# Side-chain substitutions in a minibinder for a CheW-like domain

An aspartate stands out at the binding site of this CheW-like domain-containing protein from Spirochaetota, placing a negative charge beside a largely hydrophobic patch. The binder is a helical protein of 83 residues. All structures and binding effects described here come from computation, and none is an experimental finding.

Target sequence: MANAGGLNKKAKVENDDLLKLVTFQLGEELYGVEIMDVDQIVRVQDVRPIPNAPYYVEGIFNLRSEIIPVISLHKRFHIKKASLDEGDEFLGGFIIIKVENNKIGIIIDRVARVVDVKKEEIQPPPQMIAGIGAEYINGVARRDPGYLIILDIHRLFNPKELQKITNL

Starting binder sequence: MKEFSLEIKMMAAKIFIAFFKGDSDRGLELMEEAKRQGDFYPVIEVLVYLFAEKQEAGGNMTDEEFDAFMEAVRERFLEEDRQ

The two are predicted to dock like this:
């Protein structure tokens, strides 16, 4: 939102009580990141592999002369990709997020929904969920059925390491 | 989708069509236009809704079936705007 003067003065009830998340599927579980951290949603094309990159780095994507590393959380956390029905491959792709003024692509199996989550609904993660350590997770919210795993993108990605990749 | 303007809904539809047809450059340019207009987050929300609705309609669409799907979406957006 780029309105001068802001969208609205809040009532105390509305300001920090909700978290708006873009959600997506990785394997059998649903994950989310804050919508304000999303820069793009992109159908997967033109990812160029980089020799000697870490195994979870699929390569780079060139977006209007900006070089963006593309990361597979499937490989990093040993998550088996979800099967998509034939003809649904375009639902897969990657989400480009912003971390400390750097852009990072995350490969997803499919985008799911934008949801509003009350902060009171967010529970601490268990020590391990879906093969992912709690240090990479901001919290877990119950959804019927299942769970929404809210990723901590600032701990999940090391900008210094990723900058070495984009400088190749 | 009644809380979003017709302009936002139509922008999301254009992006969705571009991605379905494999025109990723147009899809990305339209997303950049939405950012310049200050509409990016609402456009993303509608775009994500369209992905989910397409999945519910089924994975194997011919081009003709997709065109019909999107025409129904456009008609629904127009009807919502008249209300």
């Amino acid at each position: 939102m780029a309105n001068a003067g802001g969208l609205n003065k809040k009532a105390k009830v509305e300001n920090d009580d909700l978290l708006k998340l873009v959600t997506f599927q990785l394997g059998e579980e649903l994950y989310g990141v804050e919508i304000m951290d999303v820069d793009q949603i992109v159908r997967v094309q033109d990812v160029r592999p980089i020799p000697n990159a870490p195994y979870y780095v699929e390569g780079i994507f060139n977006l209007r002369s900006e070089i963006i590393p593309v990361i597979s959380l499937h490989k990093r956390f040993h998550i088996k990709k979800a099967s998509l029905d034939e003809g649904d491959e375009f639902l897969g792709g990657f989400i480009i997020i912003k971390v400390e003024n750097n852009k990072i692509g995350i490969i997803i199996d499919r985008v799911a929904r934008v949801v509003d989550v009350k902060k009171e609904e967010i529970q601490p993660p268990p020590q391990m969920i879906a093969g992912i350590g709690a240090e990479y997770i901001n919290g877990v919210a119950r959804r019927d059925p299942g769970y929404l795993i809210i990723l901590d993108i600032h701990r999940l990605f090391n900008p210094k390491e990723l900058q070495k990749i984009t400088n190749l | 989708m009644k809380e979003f303007s017709l302009e936002i809904k139509m922008m999301a539809a254009k992006i969705f069509i571009a991605f379905f047809k494999g025109d990723s450059d147009r899809g990305l340019e339209l997303m950049e236009e939405a950012k310049r207009q200050g509409d990016f987050y609402p456009v993303i929300e509608v775009l994500v809704y369209l992905f989910a609705e397409k999945q519910e309609a089924g994975g194997n669409m011919t081009d003709e079936e997709f065109d019909a799907f999107m025409e129904a979406v456009r008609e629904r957006f127009l009807e919502e705007d008249r209300q």

At the start, that aspartate, target D39, meets binder K35 and F40, while binder helix 3 covers target I35, M36, I41, V111 and V114. Each trial makes substitutions in the working design, meaning the best binder so far, and is compared with it.

## 1. E32->Q

Binder E32, in helix 2, hydrogen-bonds to target Q40. With E32->Q, the predicted grip on the target is looser than before. The variant cannot be placed reliably, so its contacts are unknown, although glutamate may be the better acceptor for Q40 in this arrangement.

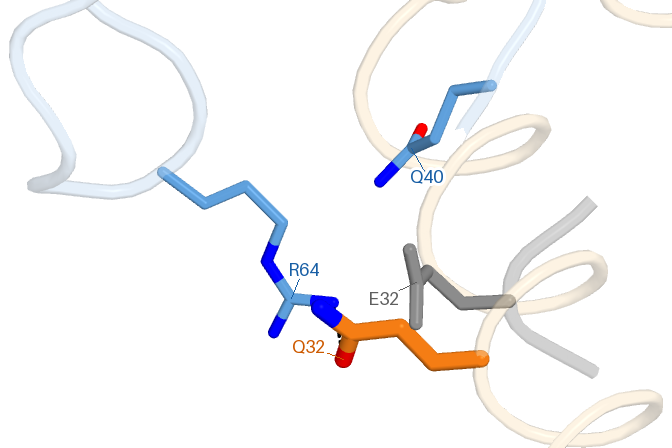
E32->Q near target Q40 and R64, with the old side chain in gray, the new one in orange and target residues in blue. Dashes in these pictures mark polar contacts in a single prediction; the discussion ignores those that don't recur across predictions.

## 2. F16->E/F20->S/E32->M

Binder F16 and F20, in helix 1, rest against target F90, and binder E32 bonds to target Q40. The variant is expected to bind far less avidly than the working design. No dependable complex emerges. Removing aromatic packing along with a hydrogen bond is a plausible cause, but the effects cannot be separated.

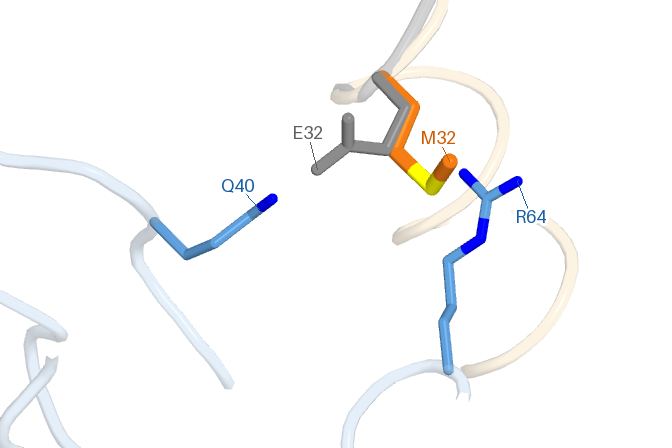
E32->M laid onto the earlier design's pose, beside target Q40 and R64.

## 3. P42->A/N60->D

Binder P42, in helix 3, has no consistent target contact, and loop residue N60 lies against target E86. The variant is predicted to bind less strongly. Its placement is uncertain. The new aspartate might repel E86, or losing proline might alter the helix.

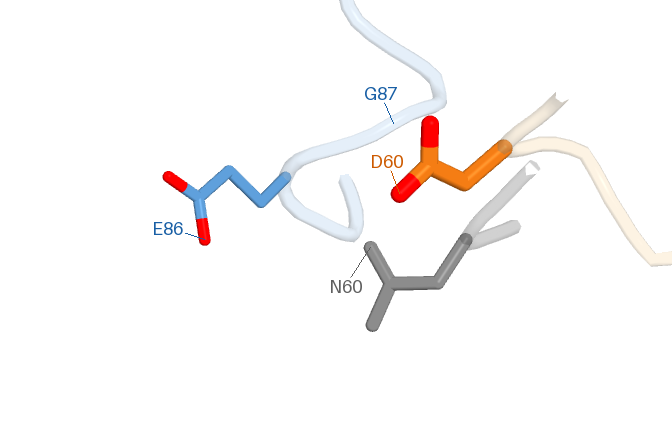
N60->D beside target E86 and G87.

## 4. F16->L/F19->Y

Binder F16 touches target F90, and the backbone of binder F19 hydrogen-bonds to target R43. The variant's modelled grip is about as tight as before, and neither substitution is kept. Binder Y19 retains the backbone bond, whereas L16 loses steady contact, suggesting that the packing from position 16 contributes little.

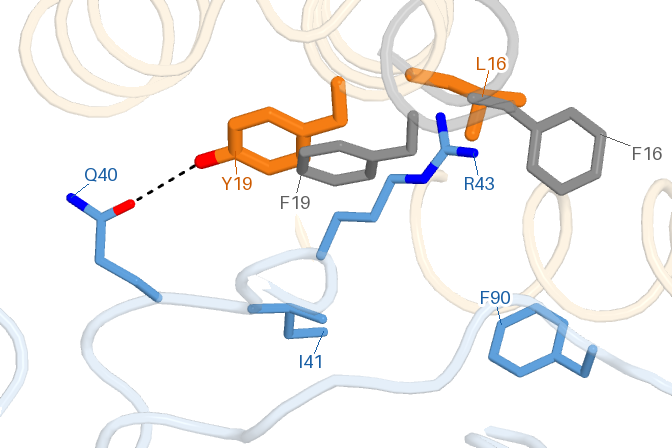
F16->L/F19->Y with target Q40, I41, R43 and F90.

## 5. G59->D

Binder G59, in a loop, grazes target E86, G87 and D88. G59->D is expected to bind less avidly than the working design. There is no reliable structure to inspect, but aspartate could be repelled by this acidic stretch or restrict a loop that needs glycine's flexibility.

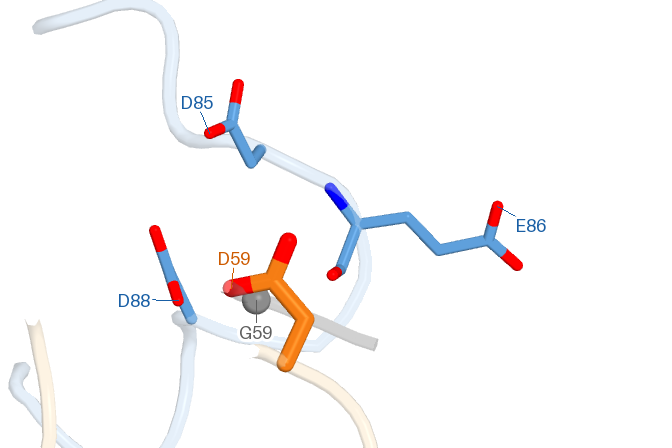
G59->D near target D85, E86 and D88.

## 6. L28->Y/A52->V/E56->D

Binder L28, in helix 2, contacts target L63. In helix 3, binder A52 and E56 brush target A112 and R113, respectively. The variant is predicted to bind much less strongly. Its position on the target is unresolved, so crowding by the larger tyrosine or valine is only a conjecture.

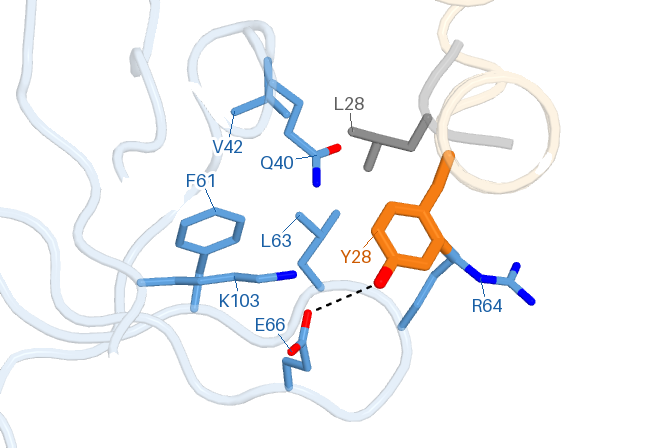
L28->Y among target Q40, V42, F61, L63 and R64.

## 7. F40->H

Binder F40, in helix 3, lies against target D39. With F40->H, the computed grip is far tighter than before, and the variant becomes the working design.

Histidine keeps the packing and adds a hydrogen bond to the D39 backbone, which phenylalanine's ring cannot supply. The binder also shifts: its F19 meets target V42, its F20 backbone bonds to target R43, and its L28 reaches target R64. Binder E32 loses its bond to target Q40, and binder K35 loses its packing and backbone bond with D39. A polar ring seems to suit this exposed backbone, though the gain may owe something to the whole rearrangement.

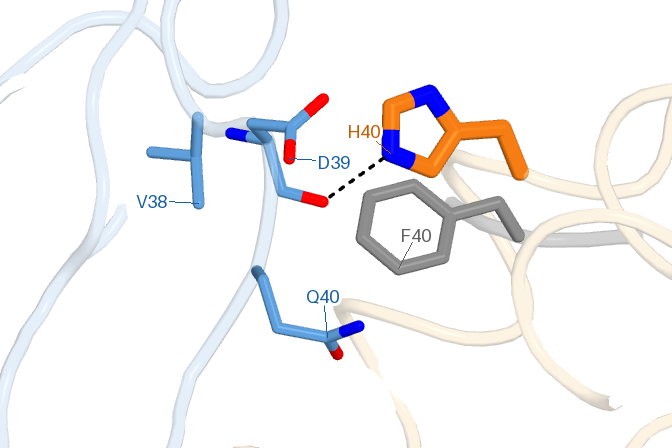
F40->H with target V38, D39 and Q40.

## 8. H40->R/Y41->R

Binder H40 bonds to the backbone of target D39, while binder Y41 covers target I35 and M36 and bonds to the M36 backbone. The variant is expected to bind far less avidly than the working design. Binder R40 still touches D39 but bonds to the target V38 backbone, and binder R41 keeps only packing against M36. Binder L28 also leaves target R64. Poorer hydrophobic coverage and adjacent positive charges may both contribute.

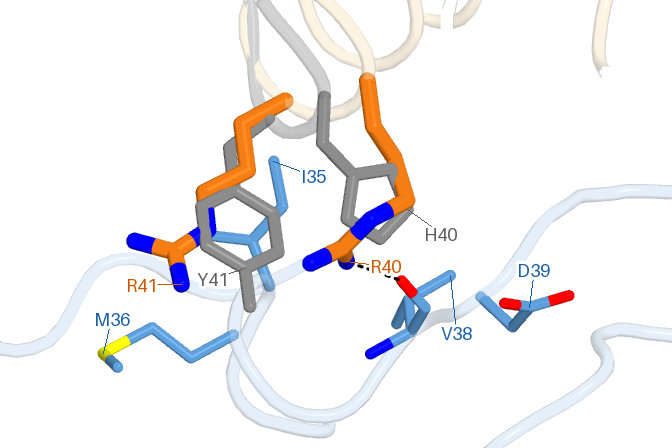
H40->R/Y41->R against target I35, M36, V38 and D39.

## 9. V48->Y/A52->V

In helix 3, binder V48 sits among target V22, V111, R113 and V114, and binder A52 skims V111 and A112. The variant is predicted to bind much less strongly. Binder Y48 reaches target I41 and bonds to the T23 backbone, while binder V52 presses on target V111, A112 and R113. These added contacts do not explain the loss, though strain from the extra bulk is possible.

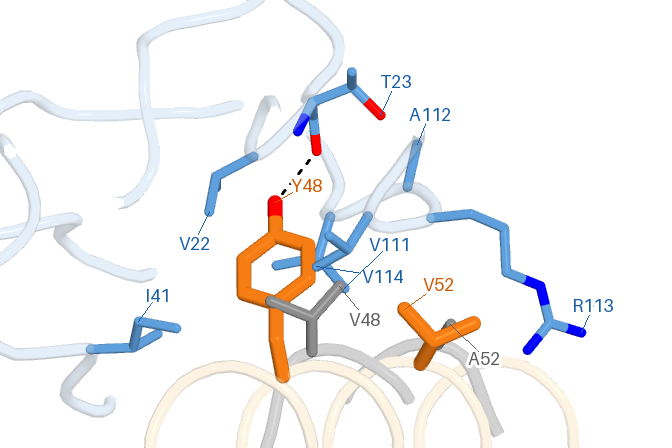
V48->Y/A52->V with target V22, T23, I41 and V111 through V114.

## 10. L28->D/E32->Q

Binder L28 contacts target L63 and R64, and binder E32 now has no regular partner. The variant's predicted grip is tighter than before, and both substitutions are carried forward.

Binder D28 preserves the packing and forms a salt bridge with R64, while binder D25 gains packing and a hydrogen bond to that arginine's backbone. Binder Q32 only grazes target R64 and K103. Charge pairing plausibly outweighs the proximity of D28 to acidic target D39, although neither substitution is isolated here. E32->Q may cost less than in trial 1 because the bond to target Q40 is already gone.

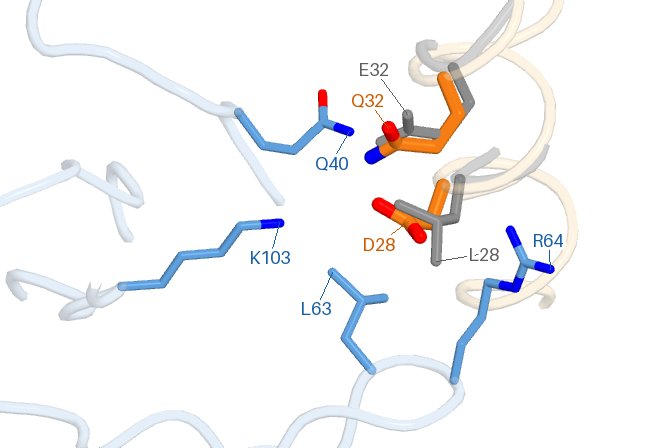
L28->D/E32->Q with target Q40, L63, R64 and K103.

## 11. G22->S/Y41->Q

Binder loop residue G22 brushes target Q45, and binder Y41 covers target I35 and M36. The variant is expected to bind about as well as the working design, which is retained. Binder S22 grazes target R43, and binder Q41 holds only I35. Binder F19 trades target Q40 for I41, R43 and F90, while binder F20 and I44 lose some packing. The gains and losses may cancel.

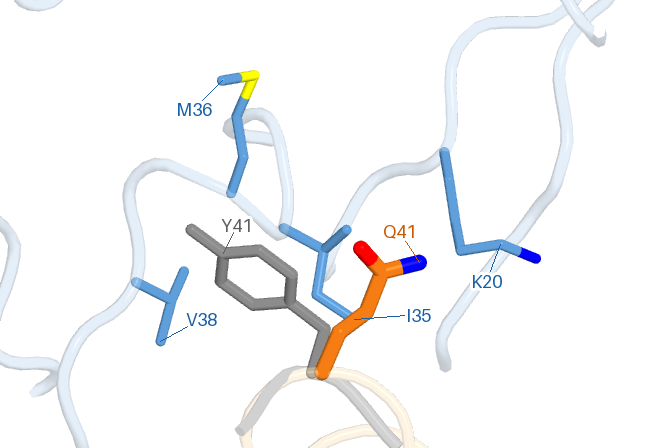
Y41->Q near target K20, I35, M36 and V38.

## 12. F19->Q/S24->M/Y41->F

Binder F19 rests on target Q40 and V42, and binder S24, in helix 2, skims target Q45, F61 and L63. Binder Y41 covers target I35 and M36 and bonds to the M36 backbone. The variant is predicted to bind more strongly and becomes the working design.

Binder Q19 hydrogen-bonds to the backbone of target I41 and R43, and binder M24 lies across target V42, R43 and Q45. Binder F41 keeps the aromatic packing without the hydrogen bond, and the binder F20 backbone releases R43. A closer fit along this stretch of the target may explain the gain, but credit belongs to the set.

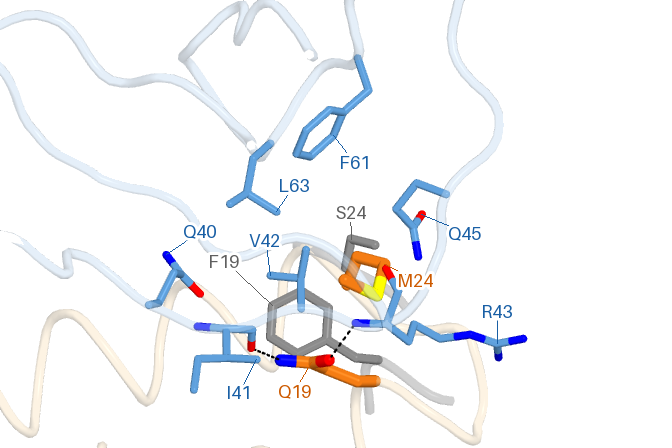
F19->Q/S24->M with target I41, V42, R43 and Q45.

## 13. H40->F/I44->W/A52->V

Binder H40 bonds to the backbone of target V38 and D39, binder I44 nestles against target I35, V38 and Q40, and binder A52 skims target V111 and A112. The variant's modelled grip is far looser than before. It has no trustworthy bound arrangement. Reversing trial 7 probably hurts, and tryptophan may not fit. Every variant containing A52->V has fared much worse, though always with other substitutions present.

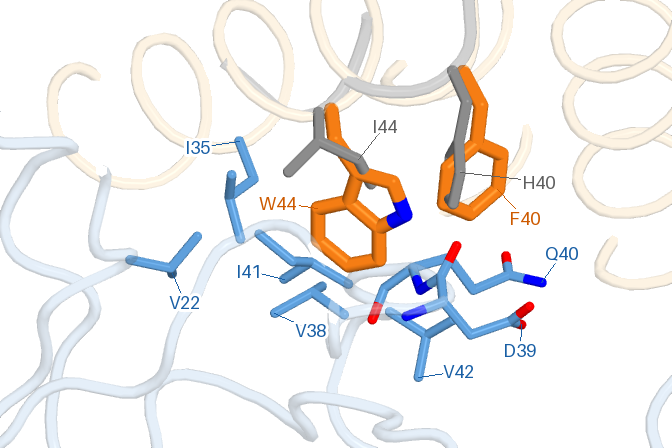
H40->F/I44->W laid onto the earlier design's pose, near target I35, V38, D39 and Q40.

## 14. Q19->M

Binder Q19 bonds to the backbone of target I41 and R43 and touches V42 and R43. Q19->M is expected to bind about as well as the working design and is not adopted. Methionine keeps the packing without those bonds, and binder D28 loses a bond to target Q40. Filling this space may therefore matter as much as hydrogen bonding.

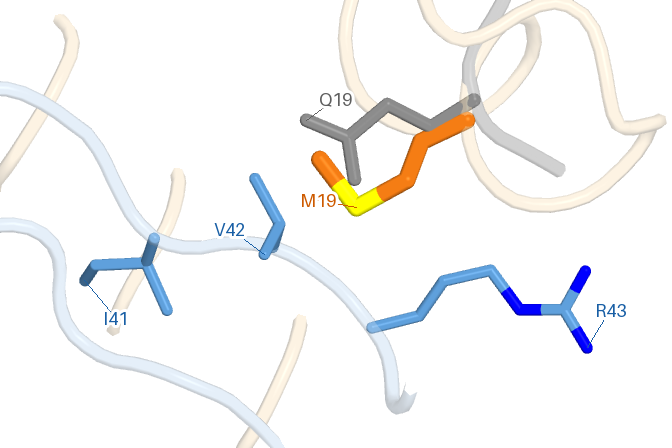
Q19->M beside target I41, V42 and R43.

## 15. F51->Y/R76->E

Binder F51, in helix 3, contacts target I41, V42, R43 and V111, whereas R76, in helix 4, has no lasting target contact. The variant is predicted to bind about as strongly, leaving the working design unchanged. Binder Y51 keeps the packing and bonds to the R43 backbone, and the binder F20 backbone regains its bond to R43. These bonds may merely replace ones made with water.

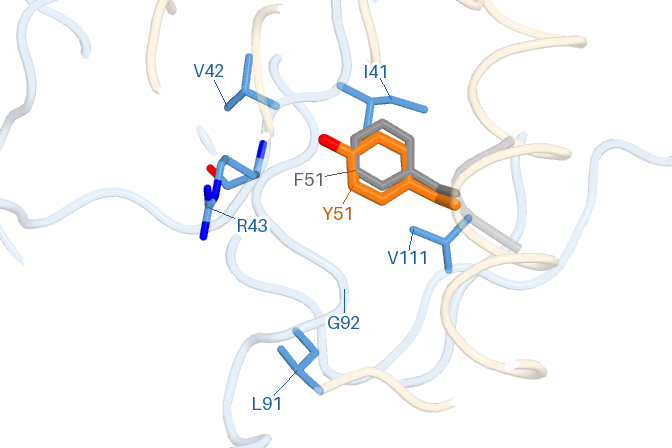
F51->Y among target I41, V42, R43 and V111.

## 16. V48->W

Binder V48 contacts target V22, I41, V111, R113 and V114. With V48->W, the computed grip is about the same as before, and valine stays. Tryptophan keeps those neighbors, reaches target I95 and bonds to the target T23 backbone. The site apparently accepts a large ring, so bulk at position 48 alone is unlikely to explain trial 9. Suspicion shifts toward A52->V, without proof.

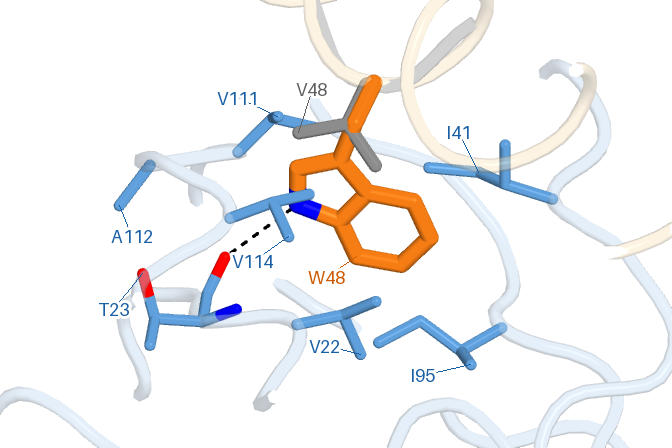
V48->W with target V22, T23, I41, I95, V111 and V114.

## 17. M31->N

Binder M31, in helix 2, leans on target Q40. M31->N is expected to bind about as well as the working design and is not kept. Asparagine maintains that contact and bonds to the target D39 backbone, but binder H40 loses its own bond there, and binder D28 comes near the like-charged D39. The result looks like an even exchange.

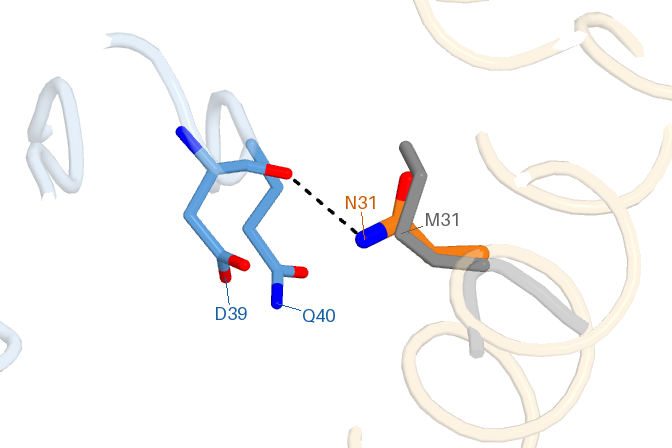
M31->N beside target D39 and Q40.

## 18. M24->S/E45->D

Binder M24 spans target V42, R43 and Q45. Binder E45, in helix 3, touches target V114 and forms a salt bridge with K20. The variant is predicted to bind much less strongly and is set aside.

Binder S24 exchanges the packing for a hydrogen bond to target Q45, and binder D45 loses K20. The binder shifts, costing Q19 part of its hold on target I41 and R43 and separating binder I44 from target Q40. Shorter reach at either substituted position could be responsible.

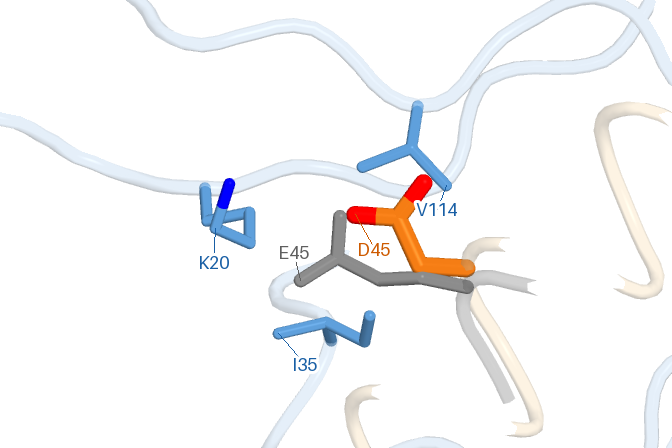
E45->D with target K20, I35 and V114.

## The resulting design and what the target favors

The best design overall comes from trial 12 and carries F19->Q/S24->M/L28->D/E32->Q/F40->H/Y41->F. It is predicted to bind far better than the start, and its interface is modelled with confidence.

Final binder sequence: MKEFSLEIKMMAAKIFIAQFKGDMDRGDELMQEAKRQGDHFPVIEVLVYLFAEKQEAGGNMTDEEFDAFMEAVRERFLEEDRQ

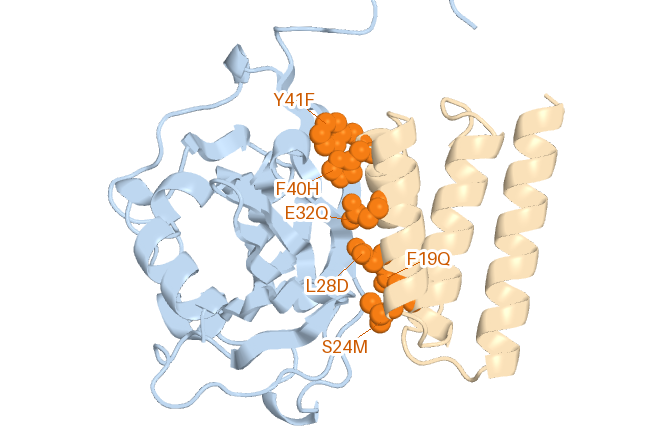
The final complex, with the target in pale blue, the binder in pale orange and side chains that differ from the start as orange spheres.

The predictions favor a binder whose helix 3 combines hydrophobic packing with hydrogen bonds to the target backbone. Histidine at binder position 40, facing target V38 and D39, has the clearest support. Binder F41 and I44 cover the patch around target I35, and binder V48 and F51 cover the strands around target I41 and V111. Position 48 also accepts tryptophan and position 51 tyrosine, without evident gain.

Around this core, the favored design pairs binder D28 with target R64, K35 with target D39, E45 with target K20, and E56 with target R110. Binder D25 and Q55 bond to the backbone of target R64 and V111, respectively. Long side chains suit the surface at target V42 and R43: glutamine or methionine at binder position 19, and methionine at 24. The evidence for positions 24, 28 and 45 comes only from combined substitutions.

The predictions disfavor arginines at binder positions 40 and 41 together, shortening 24 and 45 together, and combinations that enlarge A52. In the starting arrangement, they also disfavor variants that add aspartate near target E86 and D88. Extra contacts alone do not ensure tighter predicted binding, since several variants add a hydrogen bond and gain nothing.